Biochemist: The target is a peptidylprolyl isomerase from Candidatus Vesicomyosocius: MSIKVNQVQISDDDVFQEMQYQTDAINVKEVIFKAAQALVVQQLLLQAVGIKKNTPNEEDKINKLLSDNIVIPTASVEFCKRYYDNNKIKFLDKERGETLPFEMVKVHIKEYLQNQSTISSINEYIKTLAVDANIQGFDFKDPSVTNIKI

The starting minibinder is: DHLFDLKEYMEPIAEAARRSDAPAVARLIREAARAKGRSFREVFLMVGNRASPYLQARLVFRLGLEDPNN

Predicted complex (target, then binder):
């Protein structure tokens, strides 16, 4: 059975080729699900832009779409300090057994927390695309729906 | 050495990210995670701003780093 995203079919051969990019191929069902998921997400983004796979400047167009639709809040100093205070063991200098001062690590904490917000926002945006789409043969919440014979 | 010390791994990851080479970025993050005793997700969050939004999406959904129901 093949996967469809609205009117566009994702073939078993497409999924099979995508599986080649999975470098941790421990569980065949997991590899199939992750390959199918990547292709479904790609197709949702392509349709949101209004282009076909392999259209020139595909990546730039998808990046613009995401940049226009994602809001990434700035992590405040207060939020960074709270993370530091709740996770002090992560800032232990293993050689000296001493905790690095907040000022030494605050920029890294800010980047870390903002990157977490970024992937959450990307995930939420893709969820909105998925809700409005008719997806057959794949379900983000149920890997057993993805039944591709190798 | 601490959570955010990725010195020798940062530039190779950034270079792979500039090429939009998702497999290379994932492999390098995995190597850095193993070398530093961190999870893949922790290292990914340390370097995510080096990747474009689309590359981040490919990494998140290709590798299952975030589960919407998690």
């Amino acid at each position: 059975m093949s996967i469809k995203v609205n009117q566009v079919q994702i073939s078993d051969d497409d999924v099979f080729q995508e599986m080649q990019y999975q470098t941790d191929a421990i569980n065949v069902k997991e590899v199939i699900f992750k390959a199918a998921q990547a292709l479904v997400v790609q197709q949702l983004l392509l349709q949101a832009v209004g282009i076909k796979k392999n259209t020139p400047n595909e990546e730039d167009k998808i990046n613009k779409l995401l940049s226009d639709n994602i809001v990434i809040p700035t992590a405040s100093v207060e939020f960074c300090k709270r993370y530091y205070d709740n996770n002090k063991i992560k800032f232990l200098d293993k050689e000296r057994g001493e905790t690095l001062p907040f000022e030494m690590v605050k920029v890294h904490i800010k980047e870390y927390l903002q990157n977490q917000s970024t992937i959450s926002s990307i995930n939420e945006y893709i969820k909105t695309l998925a809700v409005d789409a008719n997806i057959q043969g794949f379900d983000f919440k149920d890997p057993s729906v993805t039944n591709i014979k190798i | 050495d601490h959570l955010f010390d990725l010195k020798e791994y940062m530039e190779p990851i950034a270079e792979a990210a500039r090429r939009s080479d998702a497999p290379a970025v994932a492999r390098l993050i995995r190597e850095a995670a193993r070398a530093k005793g961190r999870s893949f997700r922790e290292v990914f969050l340390m370097v995510g701003n080096r990747a474009s939004p689309y590359l981040q999406a490919r990494l998140v959904f290709r590798l299952g780093l975030e589960d919407p129901n998690n």

Structural biologist: All structures and outcomes here are computed predictions, untested by experiment.

Biochemist: True or false: changing the binder's Glu42 to Asp would boost predicted affinity.

Structural biologist: False; it stays about level, so Glu remains. In helix 3, Glu42 forms a salt bridge with the target's Lys90. The shorter Asp hydrogen-bonds to the target's Tyr112 instead, plausibly an even trade.

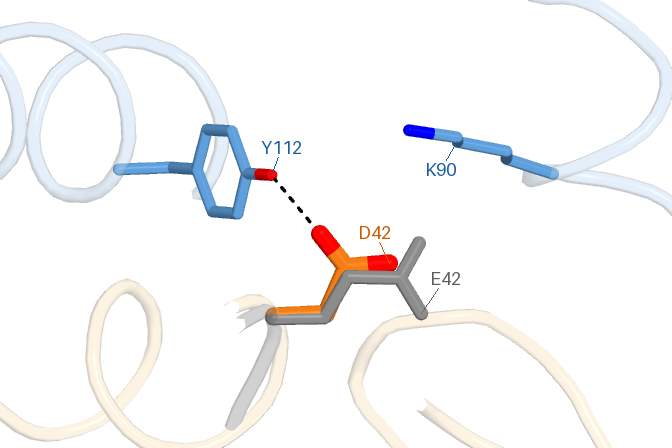
Glu42 to Asp beside target Lys90 and Tyr112, with the old side chain gray, the new one orange and target residues blue. In every panel, a dashed line is a polar contact in that particular model; a bond that most other predictions lack is treated as absent in the text.

Biochemist: Is the Glu66 to Asn mutant predicted to bind better, worse or the same?

Structural biologist: Better, and it becomes the working design. This loop glutamate has no steady partner, whereas neutral Asn rests against the target's Asn123. The binder's Tyr54 also gains a hydrogen bond to target Gln42, so the benefit may be partly indirect.

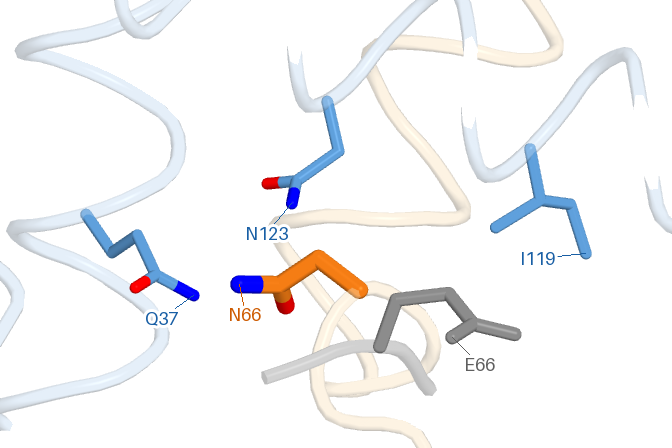
Glu66 to Asn, with target Gln37, Ile119 and Asn123.

Biochemist: Could Phe4 to Glu give a tighter predicted hold?

Structural biologist: No, a looser one. From the binder's N-terminal loop, Phe4 nestles among the target's Phe91, His108 and Tyr112. Glu finds no lasting contact, probably because a carboxylate prefers water to that aromatic patch.

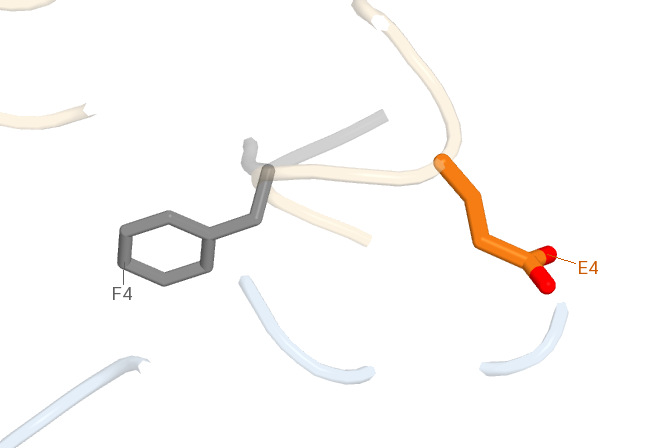
Phe4 to Glu, with the old binder laid onto the new pose and no target residue close enough to draw.

Biochemist: True or false: relative to the working design, Phe61 to Ile would favor binding in the model.

Structural biologist: False; it disfavors binding. From helix 4, Phe61 spans the target's Gln37, Val41, Asn123, Ile126 and Phe140. Ile reaches only Gln37 and Val41, and a backbone hydrogen bond to Gln37 disappears. Being hydrophobic seems insufficient without the ring's reach.

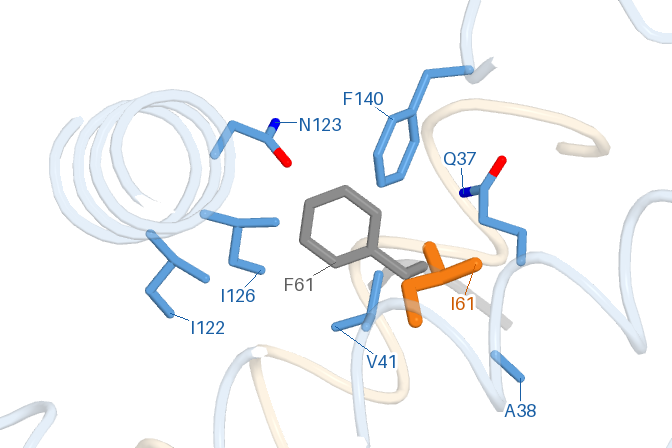
Phe61 to Ile, with target Gln37, Val41, Asn123, Ile126 and Phe140.

Biochemist: True or false: Ala57 to Trp would raise predicted affinity.

Structural biologist: False; it falls sharply. Ala57, in helix 4, only grazes the target's Leu45, Leu66 and Ile122. Trp reaches target Val41, but the binder shifts and its N-terminal loop loses contacts. I infer there is too little room for an indole.

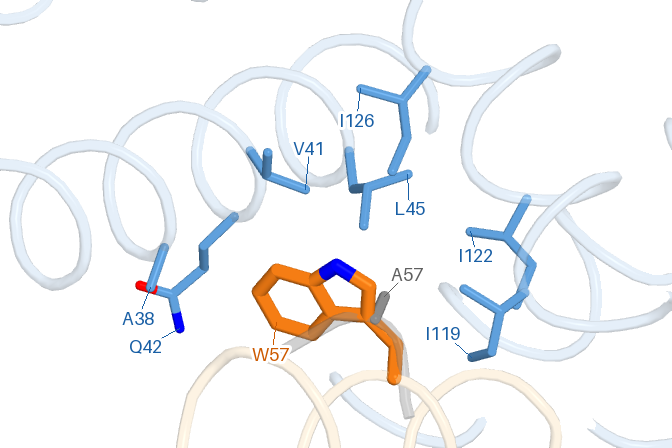
Ala57 to Trp, with target Val41, Leu45 and Ile122.

Biochemist: How does Arg62 to Lys compare in predicted binding?

Structural biologist: About the same, so Arg stays. At this helix 4 position, both form a salt bridge with the target's Glu18 and lie against its Tyr21 and Ala38. Either long, positive side chain apparently serves.

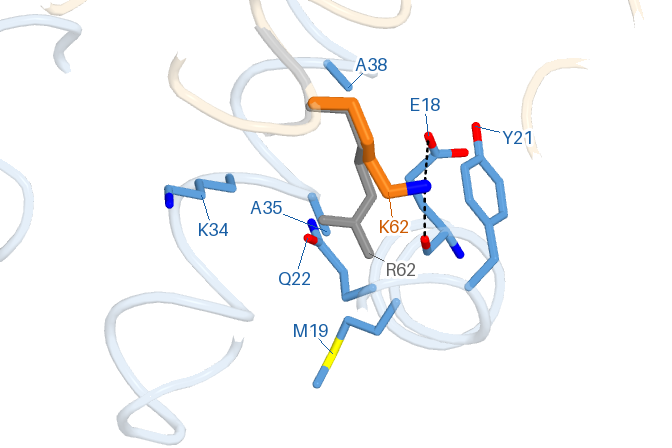
Arg62 to Lys, with target Glu18, Tyr21 and Ala38.

Biochemist: Could Glu42 to Leu tighten the modelled grip?

Structural biologist: No, it loosens. Leu gives up the salt bridge to target Lys90 and merely brushes target Tyr112, while the binder's N-terminal loop rearranges. Asp could substitute a hydrogen bond and Leu cannot, which suggests a preference for polarity.

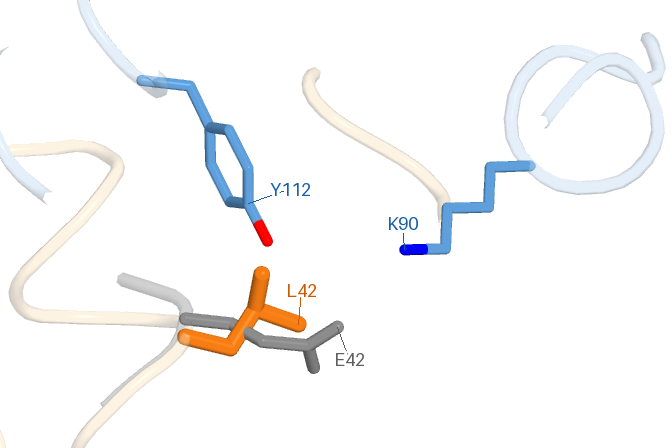
Glu42 to Leu, with target Lys90 and Tyr112.

Biochemist: True or false: Asn49 to Gly, Arg62 to Leu and Asn66 to Asp together would favor predicted binding.

Structural biologist: False; they strongly disfavor it. Leu62 loses the salt bridge to target Glu18, and Asp66 lets go of target Asn123. Position 49 hardly touches the target either way, though glycine might destabilize helix 3. This mutant cannot separate those effects.

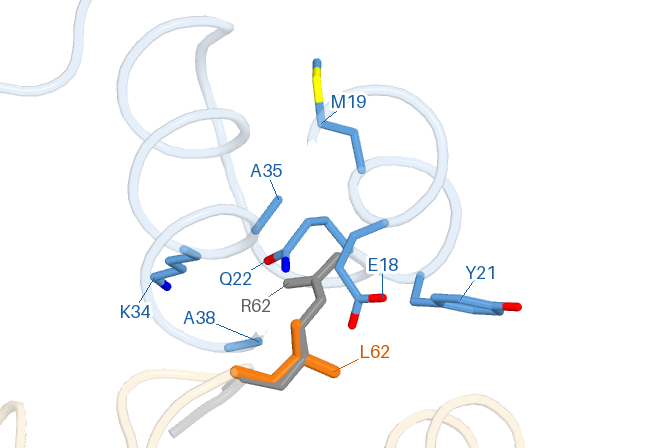
Arg62 to Leu, with target Glu18, Tyr21 and Ala38.

Biochemist: True or false: Tyr54 to Leu, with Arg62 to Leu and Asn66 to Asp, would increase computed affinity.

Structural biologist: False; it stays roughly level, and none is kept. Leu54, in helix 4, retains contact with the target's Glu59 and Ile62 but loses Tyr's hydrogen bonds to its Gln42 and Glu58. Leu62 again lacks the salt bridge, while Asp66 now hydrogen-bonds to target Gln37. So that bridge looks dispensable here. Gly49 may explain the previous drop, or Leu54 may compensate in this mutant.

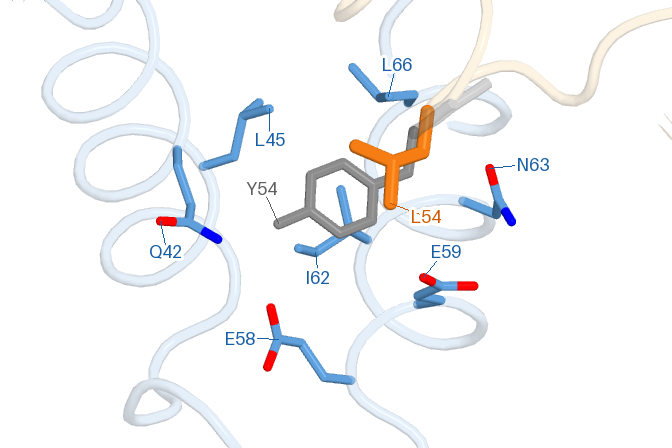
Tyr54 to Leu, with target Gln42, Glu58, Glu59 and Ile62.

Biochemist: Is Gln56 to Gly better, worse or the same for predicted binding?

Structural biologist: Much worse. Gln56 only skims the target's Thr118 and Ile122, and Gly makes no steady contact. That small loss hardly explains the drop. Glycine's flexibility may weaken helix 4, which carries much of the interface.

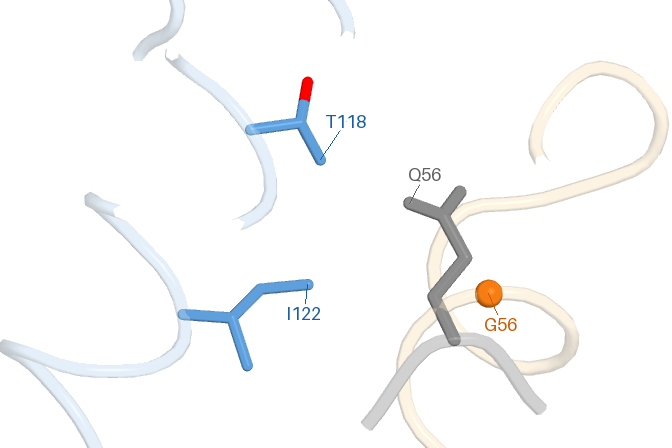
Gln56 to Gly, with target Thr118 and Ile122.

Biochemist: Could Tyr54 to Trp strengthen the predicted hold?

Structural biologist: No, it stays similar, and Tyr remains. Trp still covers the target's Leu45, Glu59 and Ile62 and keeps the backbone hydrogen bond to its Asn63. As with Leu, losing the hydroxyl's hydrogen bonds appears tolerable.

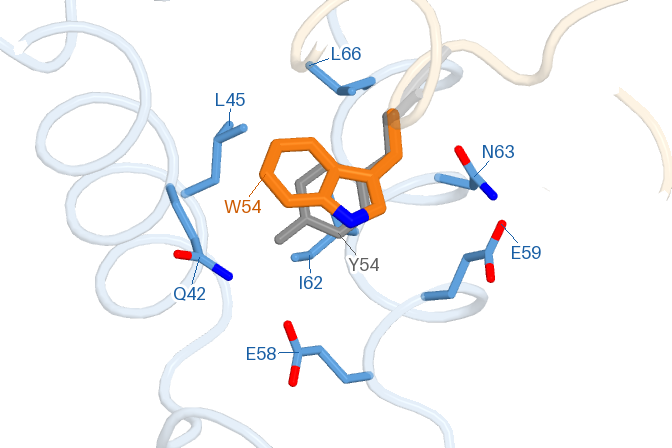
Tyr54 to Trp, with target Leu45, Glu59, Ile62 and Asn63.

Biochemist: True or false: Met46 to Leu would favor binding in the model.

Structural biologist: False; it disfavors binding. Both side chains touch target Tyr112 from helix 3, but the binder's Phe4 loses that tyrosine and its Leu3 stops leaning on target Lys90. Leucine's particular shape may disturb the neighboring loop.

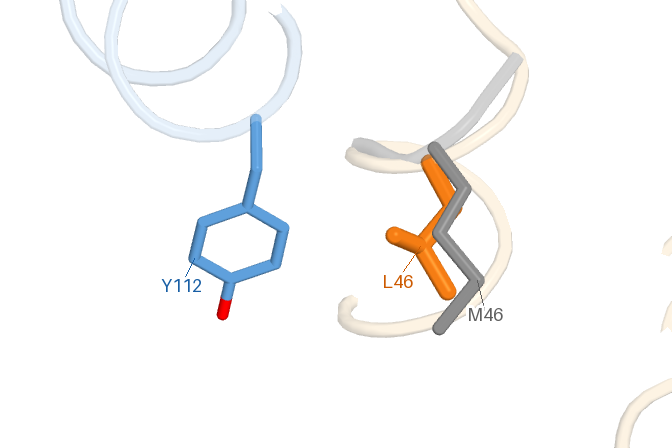
Met46 to Leu, with target Tyr112.

Biochemist: True or false: Leu45 to Ile with Arg50 to Lys would lift predicted affinity.

Structural biologist: False; it goes down. Both sit in helix 3. Leu45 fits against the target's Tyr112, Asn115, Gln116 and Ile119, whereas Ile no longer lies against Asn115 or Ile119. Lys50 loses only a glancing touch on target Glu111. I suspect isoleucine's branching, but neither substitution is isolated.

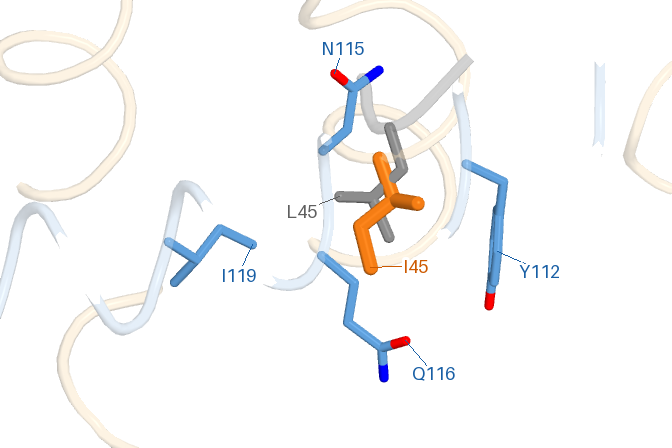
Leu45 to Ile, with target Tyr112, Asn115, Gln116 and Ile119.

Biochemist: Where does predicted binding land with Glu42 to Asp, Met46 to Val and Phe61 to Tyr?

Structural biologist: It is better, and all three enter the working design. Tyr61 keeps most of the ring's contacts and adds a hydrogen bond to target Asn123. Val46 still touches target Tyr112, and unlike with Leu46, the N-terminal loop gains contacts. Asp42 loses the salt bridge to target Lys90. It was neutral alone earlier, which points toward the other two without singling either out.

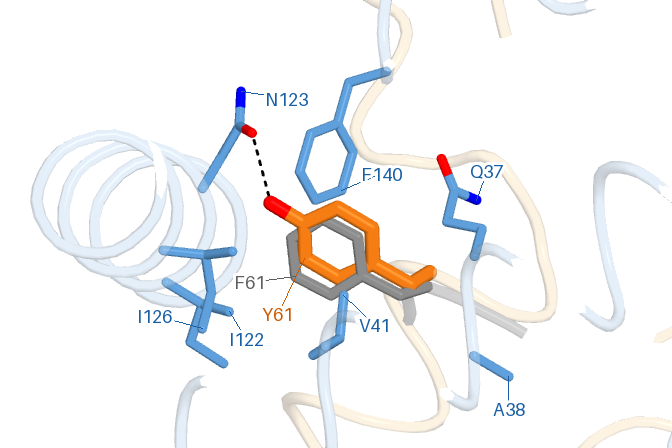
Phe61 to Tyr, with target Gln37, Val41, Asn123 and Ile126.

Biochemist: Could Tyr54 to Lys make the modelled hold tighter?

Structural biologist: No, far looser. Lys forms a salt bridge with the target's Asp60 but abandons its Leu45, Glu59 and Ile62. Tyr, Trp and Leu all cover Glu59 and Ile62, so that packing seems worth more than a charge pair.

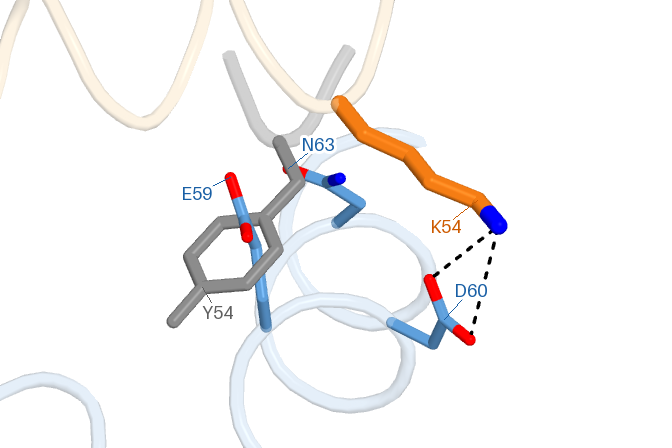
Tyr54 to Lys, with the old binder laid onto the new pose, beside target Glu59, Asp60 and Asn63.

Biochemist: True or false: Phe40 to Val with Gln56 to Phe would favor predicted binding.

Structural biologist: True, and both join the working design. Gln56 touches only target Thr118, while Phe also spreads over the target's Asn115, Ile119 and Ile122. Val40, in helix 3, largely withdraws from target Asp24, and the binder's Asp42 now pairs with target Lys90. Burying the new ring is a plausible cause, though Val40 may contribute.

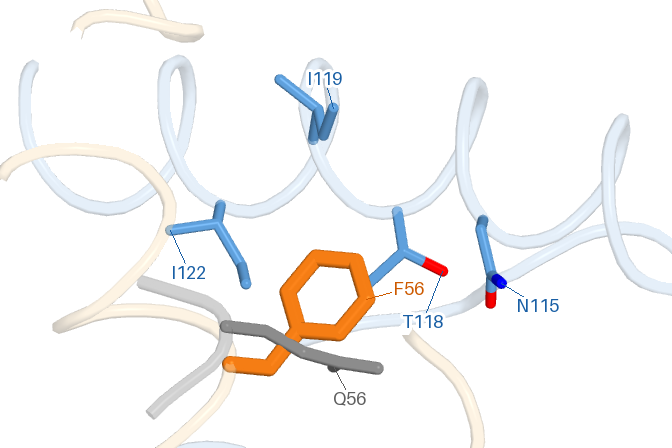
Gln56 to Phe, with target Asn115, Thr118, Ile119 and Ile122.

Biochemist: True or false: Phe4 to Trp with Ala57 to Arg would boost computed affinity.

Structural biologist: False; it drops steeply. Phe4 by now contacts the target's Phe91, Val105, His108, Ile109 and Tyr112, whereas Trp just brushes His108. Arg57 adds contact with target Leu66, but the binder shifts, as it did with Trp57. Either larger side chain could be responsible.

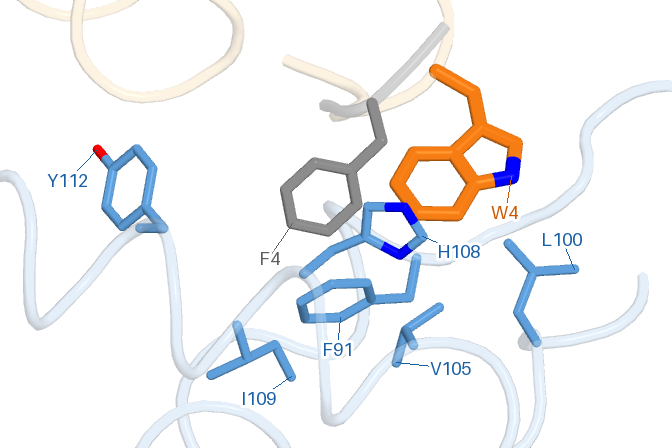
Phe4 to Trp, with target Phe91, Val105, His108, Ile109 and Tyr112.

Biochemist: Which design comes out best overall?

Structural biologist: The one carrying Phe40 to Val, Glu42 to Asp, Met46 to Val, Gln56 to Phe, Phe61 to Tyr and Glu66 to Asn. It is predicted to bind far better than the starting design, with a confidently modelled interface.

Its sequence is: DHLFDLKEYMEPIAEAARRSDAPAVARLIREAARAKGRSVRDVFLVVGNRASPYLFARLVYRLGLNDPNN

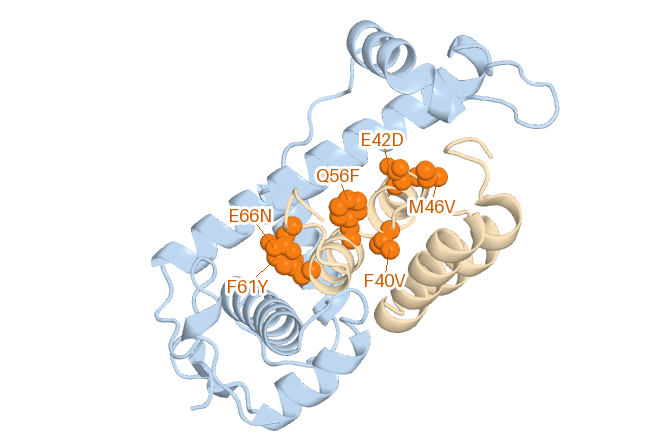
The final complex, with the target pale blue, the binder pale orange and side chains that differ from the start as orange spheres.

Biochemist: What does this target want from a binder?

Structural biologist: The predictions favor well-fitted hydrophobic side chains, especially along helix 4. Binder position 54 suits Tyr or Trp over the target's Leu45 and Ile62. Position 61 suits a ring reaching from target Val41 to Ile126. The best design also sets Phe56 and Leu45 along the target helix running from Tyr112 to Ile122, with Val46 touching Tyr112, though evidence for these comes from combined substitutions. Phe4 anchors the N-terminal loop in the target's aromatic patch.

Among polar positions, the predictions favor an acid at binder position 42, near target Lys90, and Asn over Glu at 66. Position 62 accepts Arg or Lys opposite target Glu18.

They argue against bulk at binder position 57, Glu at 4, Lys at 54, Ile at 61, Leu at 42 or 46, and glycine within the binding helices, most clearly at 56. A new contact seems of little use if it costs the packing already in place.